Engineer: The target is the catalytic subunit of molybdopterin synthase from Perkinsus, and the binder is an 81-residue minibinder.

Target: MDASSIHISLTHSPLDASAAVEFVTTASGGRAGGVSSFVGVTRRDEGSWKGERVEYLVYEAHESMAEKKMLEIVTTLAAPARHPVLAVYASHRLGRVNVGEASIIITAASVHRRAAIDFVSEAIDLLKAEVPVWKKEVYVSEEGEPSSGLWKENAEWRPDRLGTRTKP

Starting binder: MKAKLIKPGKDEGIDKILFEFENGSVLFMSFDLDDPNKVYAVYLLLPSGELVNKTEETKEKFAAAHAEGIEDLRKAVEELL

Where is the site?

Analyst: It spans helical target residues, including M65, K68, K69 and K128 to E130, then a short loop and the strand at V133 to K135. All structures and binding changes here are computed, not measured.

Engineer: In the first round, does L73P lose or gain affinity?

Analyst: It loses predicted affinity. Both side chains rest against target W157, but position 73 is in the binder's second helix, which proline probably strains because it cannot donate a backbone hydrogen bond. The start remains our baseline, the best design so far.

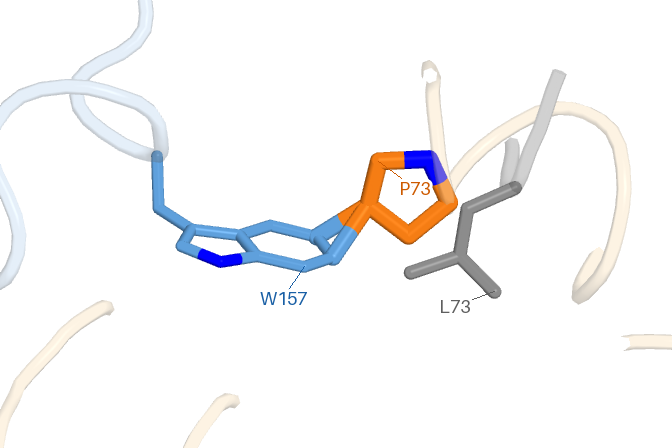
L73P near target W157, with the old binder laid onto the new pose, the old side chain gray, the new orange and target residues blue. Each close-up shows one of several predicted models, with close polar atoms joined by dashes; the text counts only contacts that most of the models share.

Engineer: What do K16E and A41S together do to the interaction?

Analyst: They loosen it greatly in the prediction. K16, on the binder's second strand, hydrogen-bonds to the backbone of target K128, V131 and V133. Glutamate only grazes them, plausibly because it cannot donate to carbonyl oxygens. Binder S41 keeps alanine's contact with target E130, though neither swap is isolated.

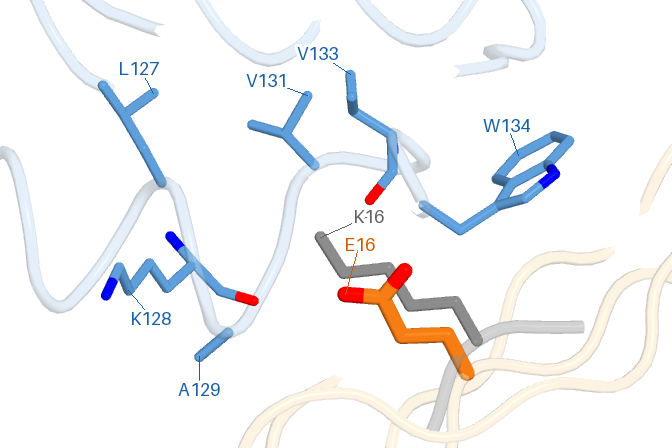
K16E beside target K128, V131, V133 and W134.

Engineer: Is binding preserved, improved or reduced following H66Y?

Analyst: Improved, as modelled, so this becomes the baseline. On the binder's first helix, tyrosine keeps histidine's contact with target W157 and adds a hydrogen bond to target R161; its longer reach may help in this pose. Binder E12 also gains a salt bridge to target K135.

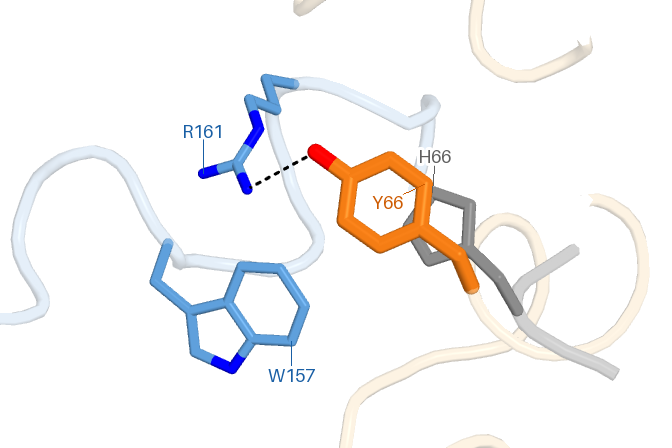
H66Y beside target W157 and R161.

Engineer: Is binding gained or reduced with P8S plus K16W?

Analyst: Predicted binding is sharply reduced. Serine on the binder's first strand meets target W157, where proline only brushed target N154. Tryptophan lies against target W134 but gives up lysine's bonds to the target backbone, probably a poor trade, although either swap could contribute.

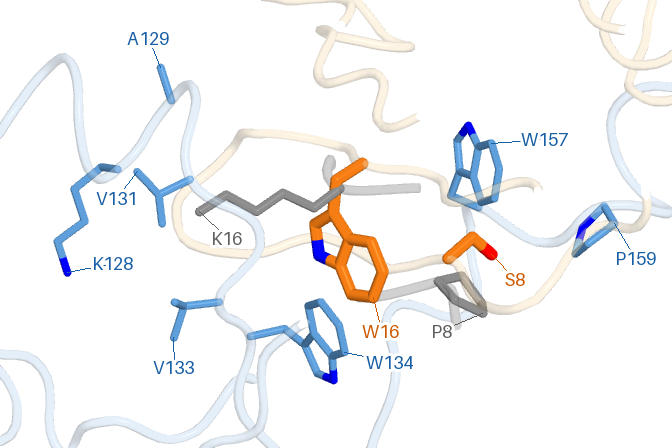
K16W and P8S with target K128, V131, V133, W134 and W157.

Engineer: Do D11S and M29S make the binder stickier?

Analyst: Yes, it is predicted to be stickier, and both join the baseline. On the first strand, binder D11's salt bridges to target K128 and K135 give way to simple contact with K135. Position 29, on the third strand, has no lasting target contact either way. Binder K16 gains packing and a backbone hydrogen bond with target W134, so the sheet may sit better, but neither swap can be credited alone.

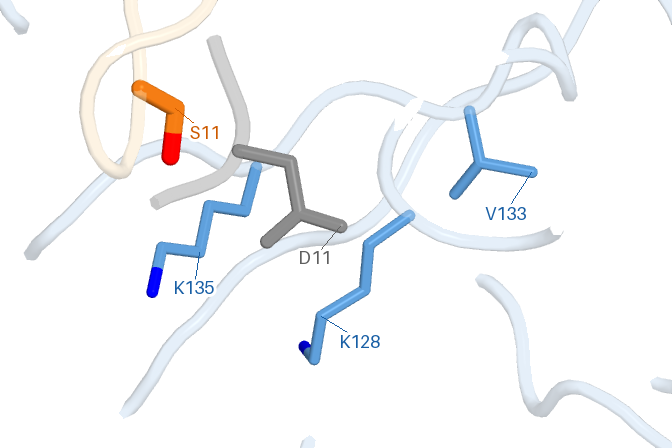
D11S near target K128, V133 and K135.

Engineer: Does binding get worse or better with K7L and F28T?

Analyst: Much worse, the prediction says, and the pose shifts. On the first strand, leucine loses lysine's salt bridge to target E60 and contact with W134. On the third, binder F28 covers target M65, E130, V131 and P132, while the smaller threonine reaches only M65. Either loss could matter.

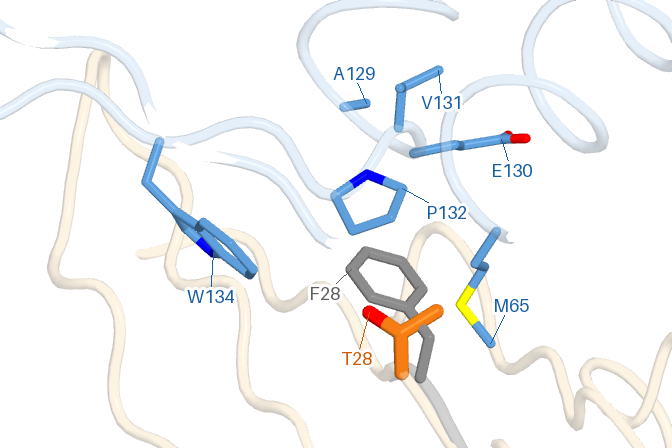
F28T among target M65, E130, V131 and P132.

Engineer: Does G49A with E71K lose or gain affinity?

Analyst: It loses much of its predicted affinity, and the binder cannot be placed reliably enough to read contacts. In the baseline, G49 on the fifth strand hydrogen-bonds through its backbone to target K68, while E71 on the second helix makes no stable contact. Glycine may allow a backbone shape that alanine resists, but that is conjecture.

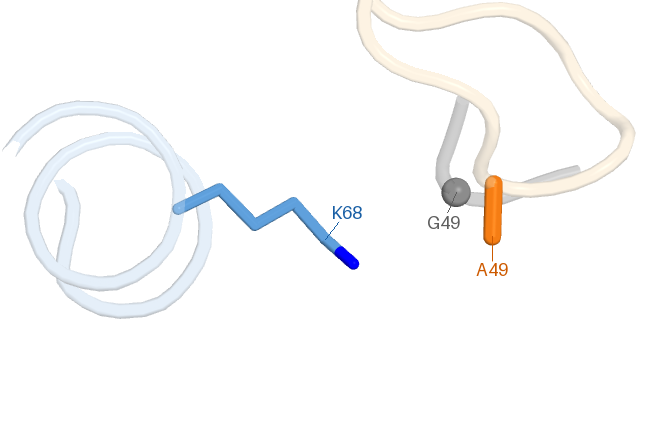
G49A near target K68, with the variant laid onto the earlier pose.

Engineer: What does the reversal Y66H do to the interaction?

Analyst: Nothing notable; the modelled interaction holds. Neither residue now keeps contact with the target, so tyrosine's earlier advantage may depend on context. The baseline retains Y66.

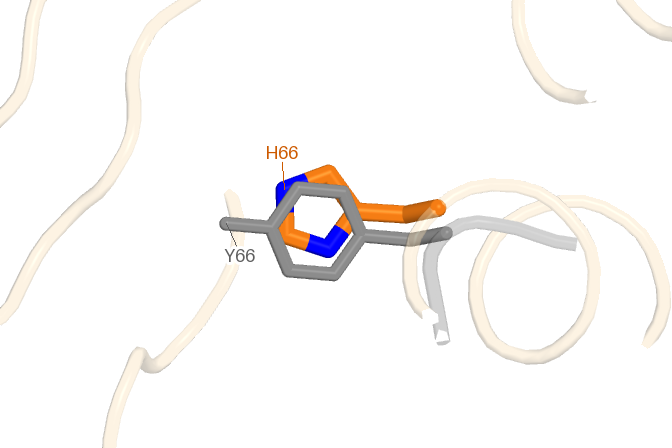
Y66H, with no target residue close enough to draw.

Engineer: Is binding preserved, improved or reduced following A41N and G69Y?

Analyst: Greatly reduced, as computed. On the fourth strand, asparagine keeps contact with target E130 and adds a hydrogen bond to target A129's backbone. In a binder loop, tyrosine leans on target R165, which glycine hardly reached. These added contacts don't explain the loss.

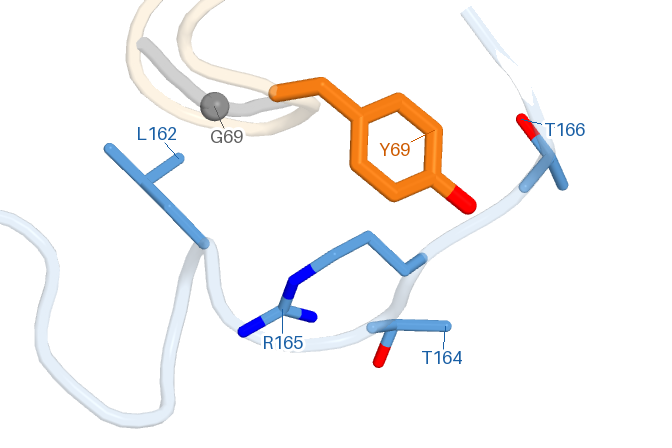
G69Y near target L162, T164, R165 and T166, with the old binder laid onto the new pose.

Engineer: Is binding gained or reduced with K16Q alone?

Analyst: Predicted binding is reduced. Glutamine still bonds to the backbone of target K128 and V131 but loses V133 and W134. This round isolates the position: lysine's long, positively charged donor seems to suit these carbonyls better than a neutral amide, consistent with the glutamate and tryptophan variants.

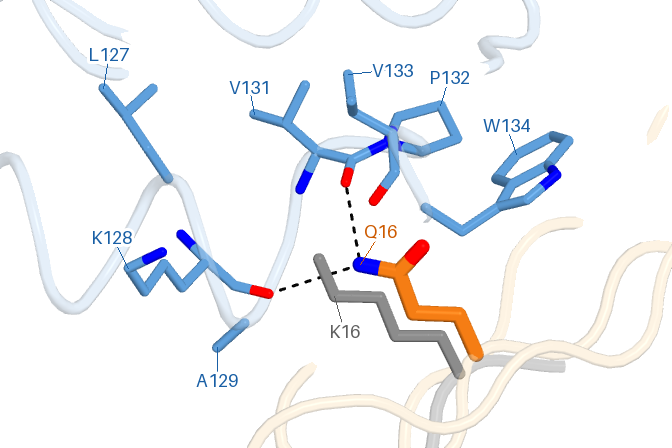
K16Q beside target K128, V131, V133 and W134.

Engineer: Does P8R make the binder stickier?

Analyst: Yes, stickier by prediction, and it enters the baseline. Arginine, like proline, only skims target W134, so direct contacts don't explain the gain. The pose shifts, perhaps because removing proline relaxes the first strand.

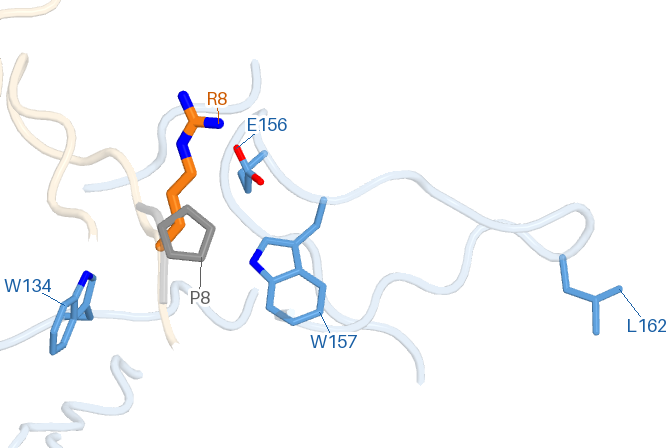
P8R near target W134, E156, W157 and L162.

Engineer: Does binding get worse or better with R8Q plus F28Y?

Analyst: It is expected to be far worse. Glutamine only brushes target W134 and R158. Tyrosine retains phenylalanine's contacts and adds a hydrogen bond to target V131's backbone. However, the pose shifts, and binder Y43 leaves target M65 and the E130 backbone, bonding instead to the K69 and E130 side chains.

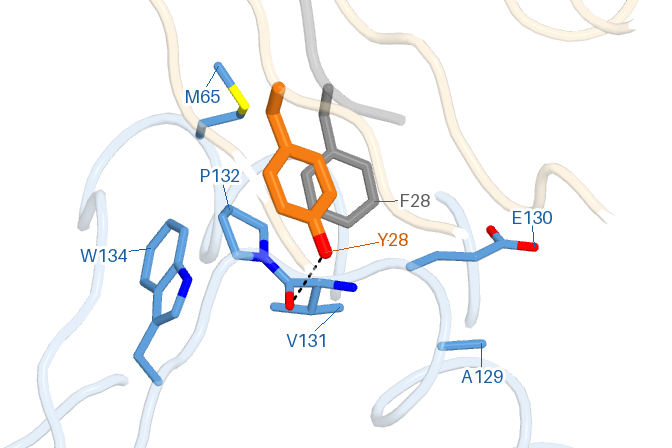
F28Y among target M65, E130, V131, P132 and W134.

Engineer: Does F28Y by itself lose or gain affinity?

Analyst: It loses predicted affinity. Tyrosine again bonds to target V131, the pose moves, and binder Y43 loses target M65 and the E130 backbone. Accommodating the hydroxyl may disturb neighbouring packing. The loss is milder than in the previous round, suggesting R8Q also hurts there.

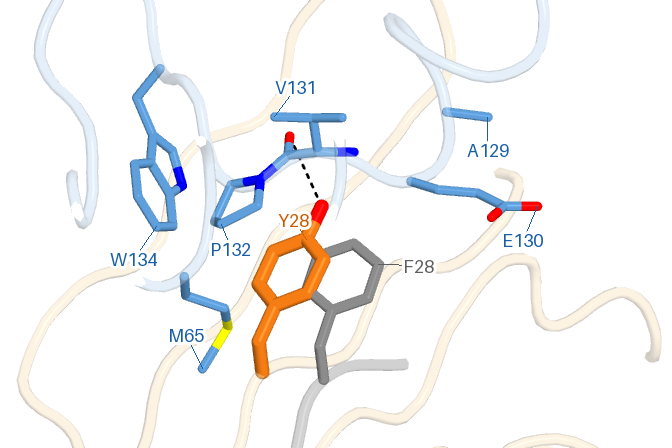
F28Y alone, beside target M65, E130, V131, P132 and W134.

Engineer: What does N53D do to the interaction?

Analyst: The computed interaction holds. On the fifth strand, asparagine scarcely reaches target K69 and E72, and aspartate makes no persistent contact. The charge is probably too peripheral to matter, and the baseline stays.

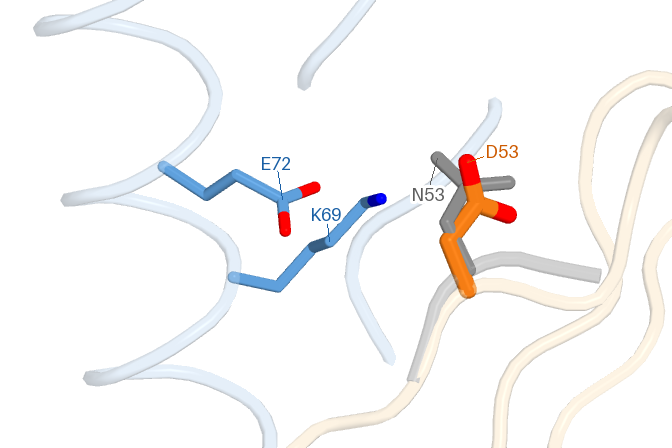
N53D near target K69 and E72.

Engineer: Is binding preserved, improved or reduced following N53L?

Analyst: Preserved, as modelled. The new leucine and binder L51 both settle against target E72, but extra packing at this polar edge apparently adds little. The baseline keeps N53.

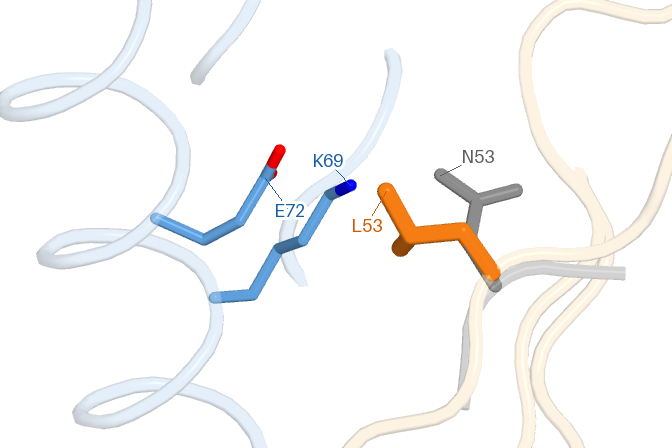
N53L near target K69 and E72.

Engineer: Is binding gained or reduced with F28R?

Analyst: Predicted binding falls steeply. Arginine still touches target M65 and E130 and bonds to the backbone of A129 and E130, but loses the ring's contacts with V131, P132 and W134. Binder Y43 again leaves target M65. Polar bonds seem a poor substitute for phenylalanine's nonpolar fit.

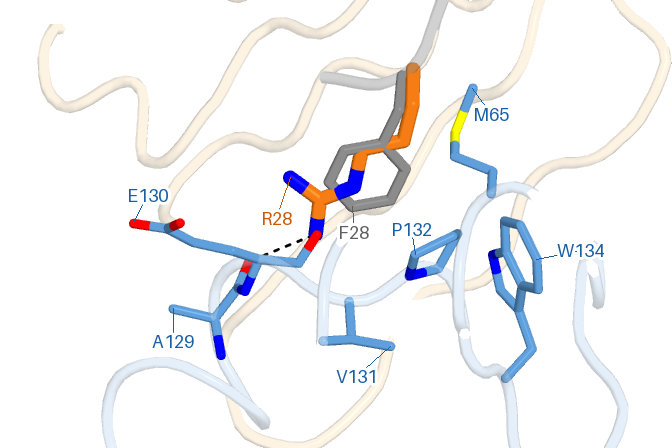
F28R among target M65, A129, E130, V131, P132 and W134.

Engineer: Which design is best overall?

Analyst: The one carrying P8R, D11S, M29S and H66Y. It is predicted to bind far better than the start, with a confidently modelled interface.

Final binder: MKAKLIKRGKSEGIDKILFEFENGSVLFSSFDLDDPNKVYAVYLLLPSGELVNKTEETKEKFAAAYAEGIEDLRKAVEELL

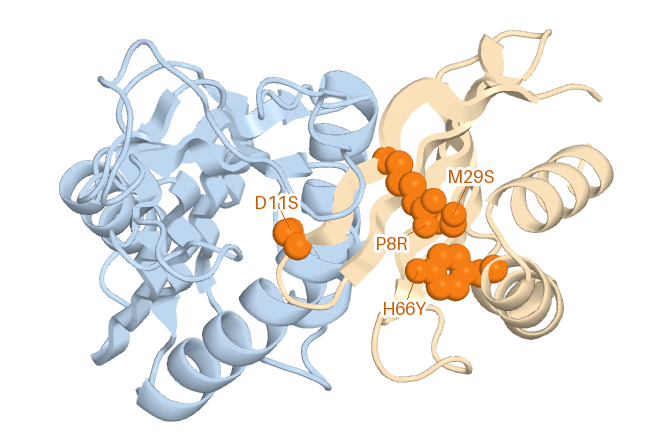
The whole final complex, with the target pale blue, the binder pale orange and side chains that differ from the start as orange spheres.

Engineer: What does this target want from a binder?

Analyst: The predictions favor lysine at binder position 16, donating to the backbone of target K128, V131 and V133, and phenylalanine at 28, against target M65, E130 to P132, and W134. Binder L18, V26, Y43, L45 and L51 add packing around target M65, though none is varied here. Binder K7, paired with target E60, and G49, bonded to target K68, look worth keeping, on evidence from paired swaps only.

They also favor arginine at binder position 8 and serines at 11 and 29 together, while 53 is tolerant and tyrosine at 66 helps only in some contexts. They disfavor proline at helical position 73, removing lysine's positive donor at 16, and polar groups at 28, even ones that add hydrogen bonds.